Interviewer: This site mixes charged side chains with glycine-rich loops that offer mostly backbone. How does a binder grip such a surface? The target is a metal-binding protein from Alphaproteobacteria, possibly a single domain of it.

Target sequence: MLAIGFAALSPLASLPARAAAIRGTAYKAPGCNCCDLWADHMREAGFDIRMFEDTDLAVRKIRHGITSDLASCHTALIDGYVVEGHVPAKFVRRLLSERPEGVAGISVPGMPVGTPGMPGPKAGPVDVLAFGNGRPKVYATF

Starting nanobody: QVQLVESGGGLVQAEGSLRLSCLVSGDSFSTALLGWYRQAPGKQREFVARIFGEENTRYADSVRGRFTISKDNSKKTLYLQMGSLQPEDTAVYYCRLLSSSTYWGQGTQVTVSS

Computed backbone of the complex, before any changes:
Amino acid sequence: MLAIGFAALSPLASLPARAAAIRGTAYKAPGCNCCDLWADHMREAGFDIRMFEDTDLAVRKIRHGITSDLASCHTALIDGYVVEGHVPAKFVRRLLSERPEGVAGISVPGMPVGTPGMPGPKAGPVDVLAFGNGRPKVYATF
Amino acid sequence: QVQLVESGGGLVQAEGSLRLSCLVSGDSFSTALLGWYRQAPGKQREFVARIFGEENTRYADSVRGRFTISKDNSKKTLYLQMGSLQPEDTAVYYCRLLSSSTYWGQGTQVTVSS
Repeated sequence: MLAIGFAALSPLASLPARAAAIRGTAYKAPGCNCCDLWADHMREAGFDIRMFEDTDLAVRKIRHGITSDLASCHTALIDGYVVEGHVPAKFVRRLLSERPEGVAGISVPGMPVGTPGMPGPKAGPVDVLAFGNGRPKVYATF
Repeated sequence: QVQLVESGGGLVQAEGSLRLSCLVSGDSFSTALLGWYRQAPGKQREFVARIFGEENTRYADSVRGRFTISKDNSKKTLYLQMGSLQPEDTAVYYCRLLSSSTYWGQGTQVTVSS
């Protein structure tokens, strides 16, 4: 009696095709750890963020039209937009999907607790500001 | 009142270069979002490039790496340096200033022959 062993053929698992990651370049002051945590949040969301230290970050902000009321600890350049500070990846993705006229960038000014890269509970609603045409305007609140 | 006047268009062979200029009269130049758009025959006007501040630039995918937008605040002039030109770049090129209102130039013709 020859026992015919059933070899179970595993179906070829088709890995999902990944869309090309959206590349970004980010600049931080030396020693900014929260900036690196923000970059990790972005990478988990499918962005390819390269982080660089910049001892002249304030000059870079001025040259990109980032006024002091918009400024944060890091400045990212993502697909032709400025992303300033601890902006959640979903609003960056929305920005790149919509490409609204009159917007040169978005910002979460400062380093609010409970934003991506800033551990802890939020103290309250946090605005994401759009800039590029007149006074900054609320783009989103989270 | 803001007025925009384009210049620098013309006929050029493929792989050639042109530099467009847009002279802006009136206030707002240094603080405005400035851009270039183009319209090919039979097509809708499309985005080419824009600049905010000195270095905050964005380009259409079709021109990235070939075109460079820049400005000179002292001359109130917006530029578009166009390199590696192809017949598909043939269009009327318009500059735009966006501030409290939107302002357009009259356009300059760029024709790229093969």

Designer: It needs to match charges, satisfy exposed backbone groups and fit closely. All structures and binding outcomes here are computed, not measured. Numbering runs sequentially along each chain, without an antibody scheme. Each design is compared with the reference, the best so far.

Interviewer: What does mutating binder threonine 57 to leucine do?

Designer: Thr57, in CDR2, only grazes target Gly80. The mutation is predicted to be deleterious. Leucine also just brushes Gly80. Binder Glu55 gains a backbone hydrogen bond to target His64, but binder Arg58 loses its bond to target Tyr81, which may explain the cost. Threonine stays.

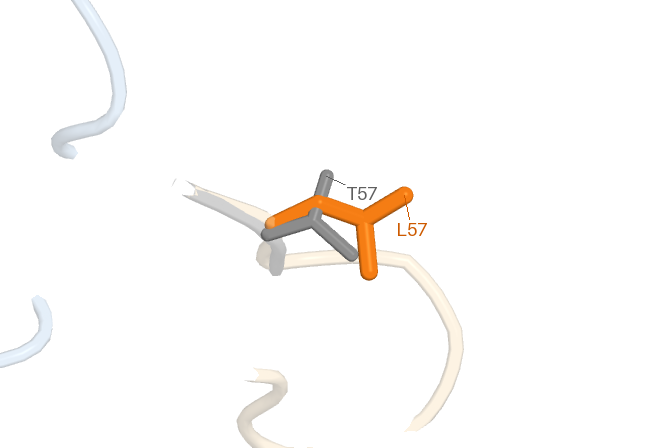
Threonine 57 to leucine, with no target residue near enough to draw; close-ups show old side chains in gray, new ones in orange and target residues in blue. Dashes in these pictures mark polar contacts in a single prediction; only those that persist from model to model count as bonds in the text.

Interviewer: How about phenylalanine 52 to valine, with serine 99 to glycine?

Designer: Phe52, in CDR2, rests against target Gly65, Ala104, Phe131 and Gly132; Ser99, in CDR3, skims target Asn133. The pair is predicted to be strongly deleterious. No reliable binding arrangement emerges. Valine may be too small to replace the ring, but the two effects cannot be separated.

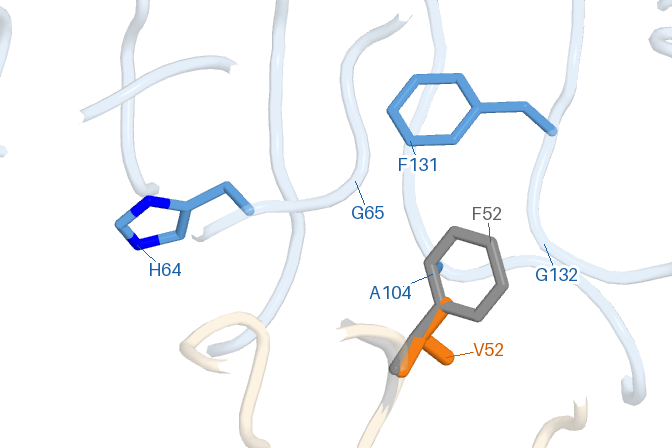
Phenylalanine 52 to valine, overlaid on the reference pose near target Gly65, Ala104 and Phe131.

Interviewer: And leucine 33 to tyrosine?

Designer: Leu33, in CDR1, lies against target Gly102 and Gly132. Tyrosine is predicted to be highly deleterious, leaving the pose uncertain. Those glycines probably present a backbone surface too close to accommodate a large ring.

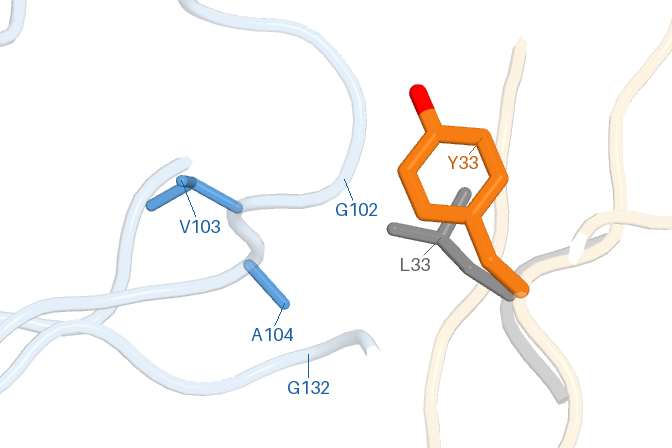
Leucine 33 to tyrosine, overlaid on the reference pose beside target Gly102 and Gly132.

Interviewer: What happens with arginine 50 to leucine?

Designer: Arg50, in CDR2, hydrogen-bonds to the backbone of target Gly80 and leans on Ala104. The prediction is a severely deleterious change, with no dependable pose. Leucine is shorter and its side chain cannot donate a hydrogen bond, so a polar anchor is probably lost.

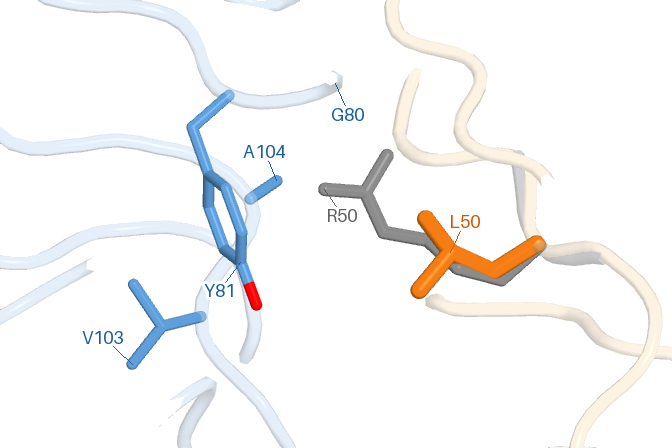
Arginine 50 to leucine, overlaid on the reference pose near target Gly80 and Ala104.

Interviewer: What about glutamate 54 to glutamine, with asparagine 56 to tyrosine?

Designer: Both are in CDR2. Glu54 holds target Arg63 through a salt bridge and a backbone hydrogen bond. Asn56 bonds to the backbone of target His64 and Ala104. Together the mutations are predicted to be strongly deleterious. The complex has no trustworthy model; the missing charge, the added bulk or both could be responsible.

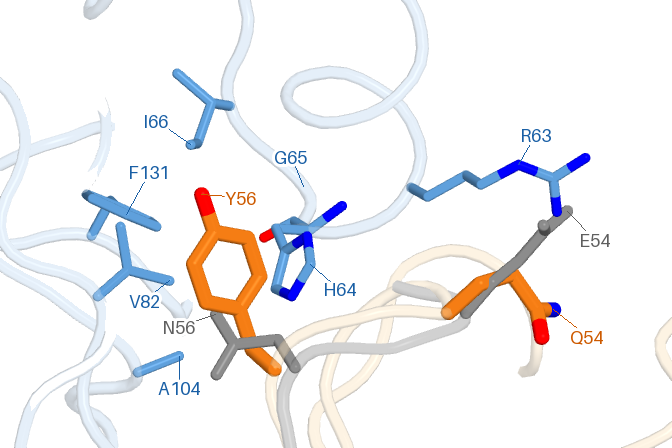
Glutamate 54 to glutamine and asparagine 56 to tyrosine, overlaid on the reference pose near target Arg63, His64 and Ala104.

Interviewer: How does arginine 58 to glycine fare?

Designer: Arg58, in CDR2, contacts target Gly80 and hydrogen-bonds to Tyr81, with its positive charge near target Arg99. This mutation is predicted to be beneficial, and the design becomes the reference. The pose shifts, leaving Gly58 lightly touching target Asp79 and Gly80. Binder Phe47 now meets target Arg99, and binder Arg50 takes over the bond to Tyr81, while binder residues 33, 50 and 52 give up some packing. Removing bulk and charge repulsion plausibly allows this new fit.

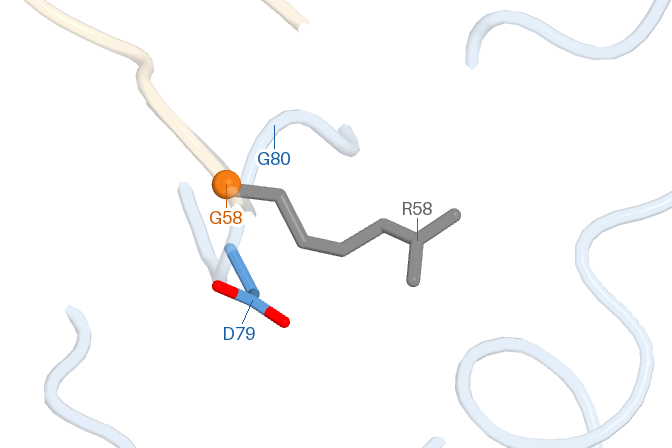
Arginine 58 to glycine beside target Asp79 and Gly80, with the old binder overlaid on the new pose.

Interviewer: From there, glycine 58 to serine?

Designer: Gly58 makes only glancing contact with target Asp79 and Gly80. Serine is predicted to be heavily deleterious. No convincing pose remains. The shifted arrangement may lack room for even a small side chain, or need a backbone shape that glycine allows.

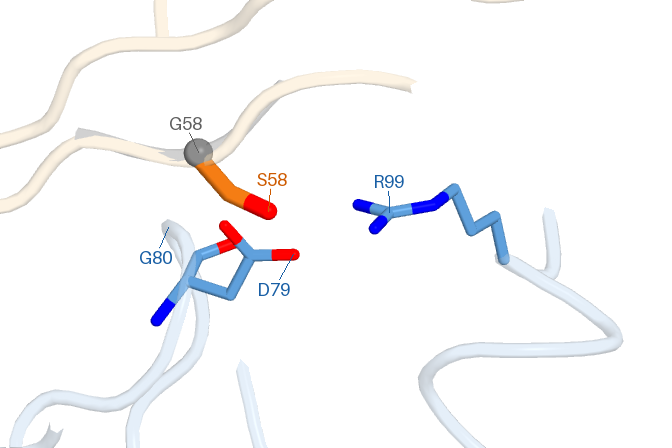
Glycine 58 to serine, overlaid on the reference pose near target Asp79, Gly80 and Arg99.

Interviewer: What of threonine 57 to leucine, now with serine 101 to asparagine?

Designer: Thr57 now shares a backbone hydrogen bond with target Gly80, while Ser101, in CDR3, has no steady partner. The combination is predicted to be beneficial, so both mutations enter the reference. Leu57 keeps the bond, and Asn101 grazes target Asn133. Binder Thr102 gains a hydrogen bond to Asn133 and binder Trp104 meets target Glu101, though binder Phe52 leaves Ala104. These added contacts may explain the gain, but neither mutation can take the credit alone.

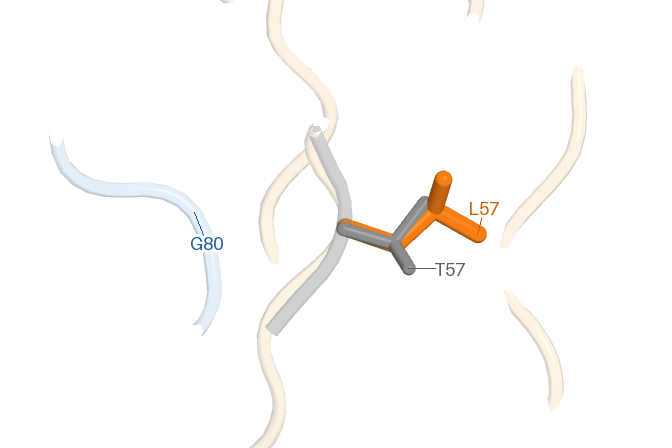
Threonine 57 to leucine beside target Gly80.

Interviewer: Then leucine 57 to methionine, with tyrosine 59 to aspartate?

Designer: Leu57 bonds through its backbone to target Gly80; Tyr59, also in CDR2, makes backbone hydrogen bonds with target Asp79 and Arg99. This design is predicted to be strongly deleterious, and its placement is unresolved. Aspartate could repel Asp79, although methionine may contribute too.

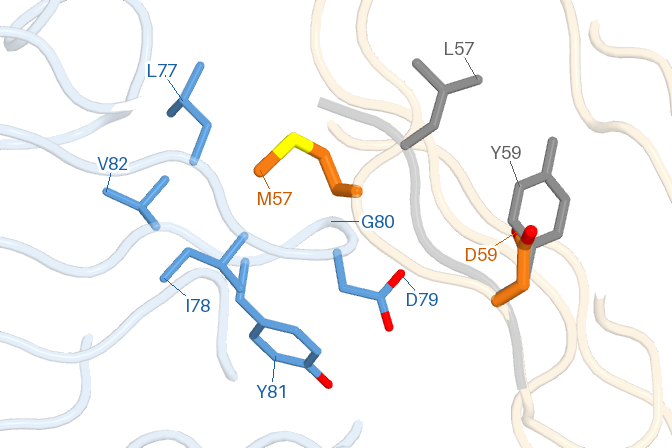
Leucine 57 to methionine and tyrosine 59 to aspartate, overlaid on the reference pose near target Asp79 and Gly80.

Interviewer: And glycine 58 to methionine?

Designer: Gly58 still sits just within reach of target Asp79 and Gly80. A sharply deleterious effect is predicted, without a credible pose. Methionine is flexible and uncharged, so its failure suggests that space or backbone shape matters here beyond charge.

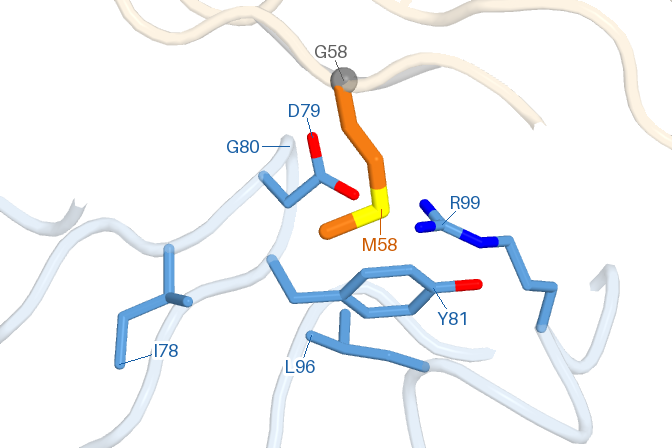
Glycine 58 to methionine, overlaid on the reference pose near target Asp79, Gly80 and Arg99.

Interviewer: What does leucine 33 to valine do?

Designer: In this reference, Leu33 rests on target Ala104. Valine is predicted to be beneficial and is carried forward. It keeps that contact, while binder Phe52 regains Ala104 and binder Leu98 reaches target Val103. A smaller hydrophobic side chain probably lets its neighbours settle closer, consistent with tyrosine's poor result here.

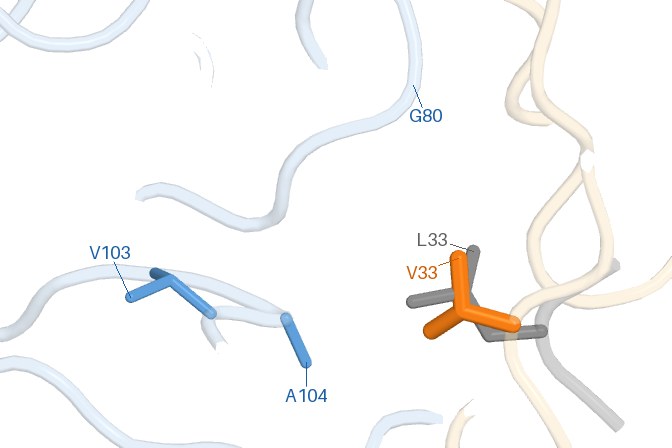
Leucine 33 to valine near target Val103 and Ala104.

Interviewer: What if we mutate leucine 57 to threonine?

Designer: Leu57 has its backbone hydrogen bond with target Gly80. The reversal is predicted to be neutral, so the reference keeps leucine. Threonine preserves the bond, which needs no particular side chain. Binder Glu55 loses its contacts with target Tyr27, Arg60 and Leu77, and the contacts do not explain why that costs so little. Leucine's effect seems to depend on the surrounding design.

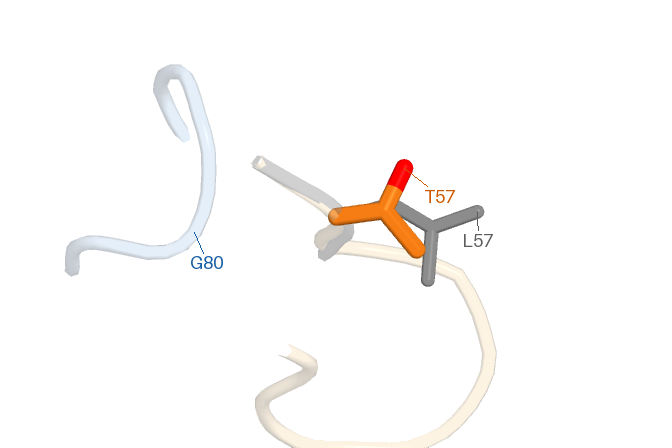
Leucine 57 to threonine beside target Gly80.

Interviewer: How about phenylalanine 52 to tyrosine?

Designer: Phe52 now nestles against target His64, Val82 and Ala104. Adding the hydroxyl is predicted to be strongly deleterious. The pose moves, Tyr52 merely brushes target Gly65, and binder Glu55 loses its bond to target Tyr27. This largely nonpolar spot probably offers the hydroxyl neither room nor a partner.

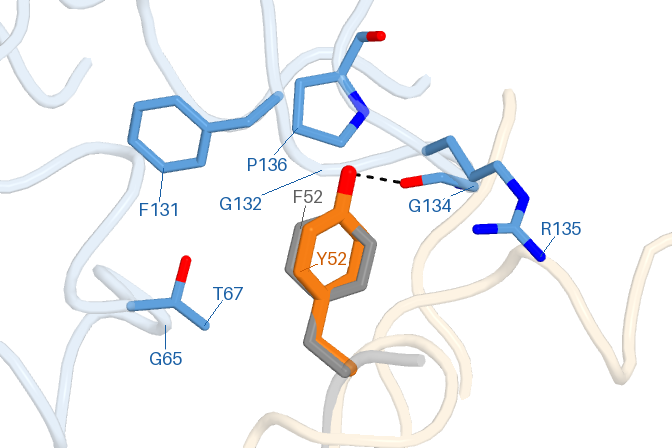
Phenylalanine 52 to tyrosine near target Gly65, Phe131 and Gly132, with the old binder overlaid on the new pose.

Interviewer: And glycine 58 to histidine?

Designer: Gly58 again just skims target Asp79 and Gly80. Histidine is predicted to be severely deleterious, with no reliable pose. Small, flexible and aromatic replacements all fare badly, suggesting that this arrangement depends on glycine. Arginine occupies the position only in the earlier pose.

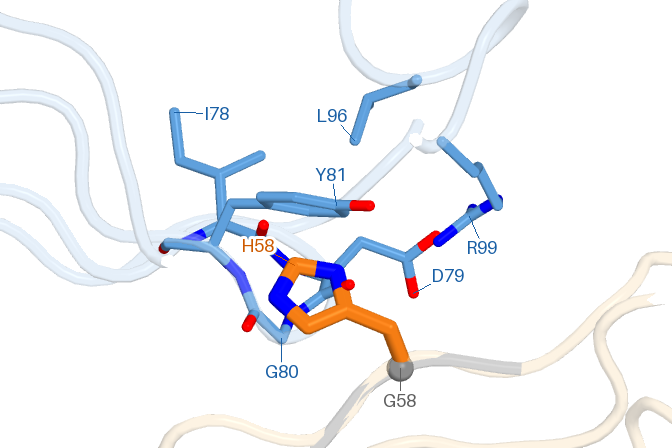
Glycine 58 to histidine, overlaid on the reference pose near target Asp79, Gly80 and Arg99.

Interviewer: What about glutamate 55 to tyrosine, with leucine 98 to glutamine?

Designer: Glu55, in CDR2, forms a salt bridge with target Arg60, hydrogen-bonds to Tyr27 and touches Leu77. Leu98, in CDR3, covers target Gly102, Val103 and Asn133. These mutations are predicted to be highly deleterious together. The binder finds no clear position. Losing either the charge pair or the hydrophobic cover could account for that.

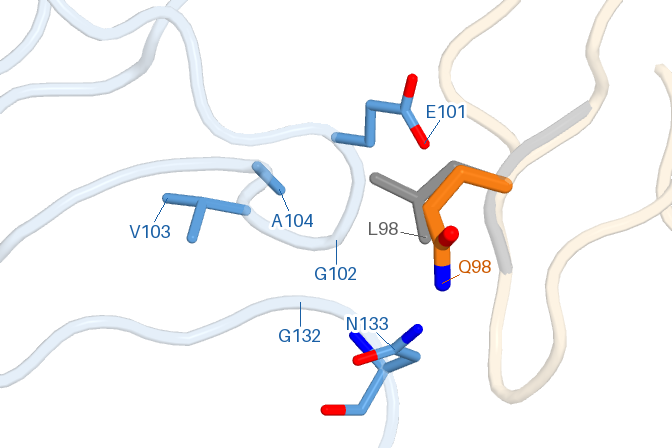
Leucine 98 to glutamine, overlaid on the reference pose near target Gly102, Val103 and Asn133.

Interviewer: And glutamate 55 to tryptophan, with asparagine 56 to serine?

Designer: Glu55 has those same partners. Asn56 lies against target Leu77 and Gly80 and hydrogen-bonds to the backbone of Gly80 and Tyr81. The outcome is predicted to be strongly deleterious, again without a dependable pose. Tryptophan brings bulk but no charge, and serine may be too short for those bonds; neither is tested alone.

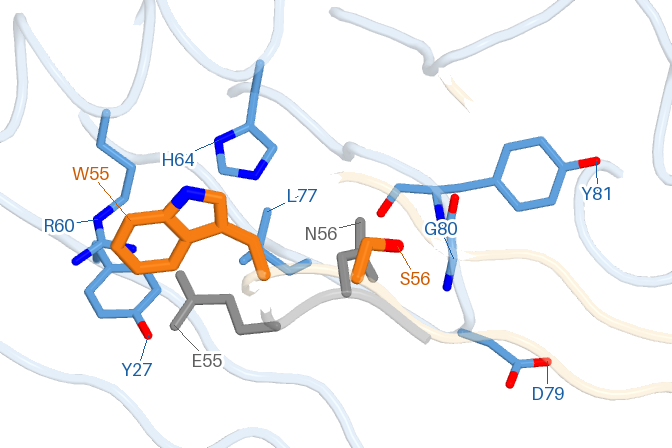
Glutamate 55 to tryptophan and asparagine 56 to serine, overlaid on the reference pose near target Tyr27, Arg60, Leu77 and Gly80.

Interviewer: Which design is best overall?

Designer: The one carrying leucine 33 to valine, threonine 57 to leucine, arginine 58 to glycine and serine 101 to asparagine. It is predicted to bind far better than the start, with a confidently modelled interface.

Final sequence: QVQLVESGGGLVQAEGSLRLSCLVSGDSFSTAVLGWYRQAPGKQREFVARIFGEENLGYADSVRGRFTISKDNSKKTLYLQMGSLQPEDTAVYYCRLLSSNTYWGQGTQVTVSS

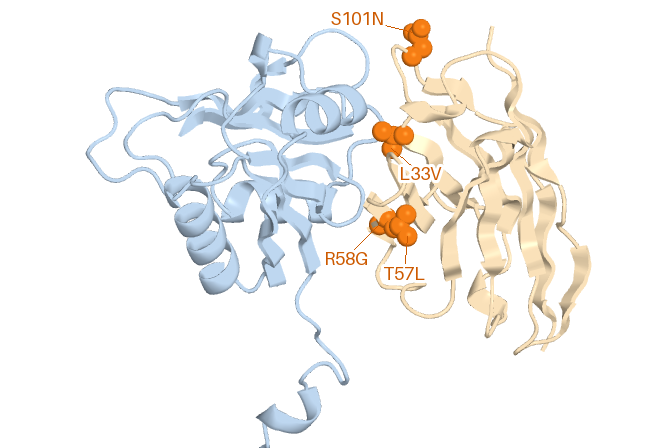
The final complex, with the target pale blue, the binder pale orange and side chains that differ from the start as orange spheres.

Interviewer: So what does this target want from a binder?

Designer: The predictions favor a close-fitting CDR2 that reads the target's backbone. Binder Arg50 and Asn56 supply hydrogen bonds around target Gly80 and Tyr81, while positions 57 and 59 add bonds through their own backbone. Position 58 favors glycine, and 57 accepts leucine or threonine in the final setting.

Binder Phe52, compact Val33 and Leu98 cover the patch around target Val103 and Ala104, and binder Thr102 bonds to target Asn133. Salt bridges join binder Glu55 to target Arg60, and framework Arg45 and Arg64 to target Glu101 and Asp79. The framework pairs are untested, and evidence for positions 55, 56, 59 and 98 comes only from paired mutations.

The predictions argue against a large ring at 33, a hydroxyl on the ring at 52, a purely hydrophobic residue at 50 and any side chain at 58.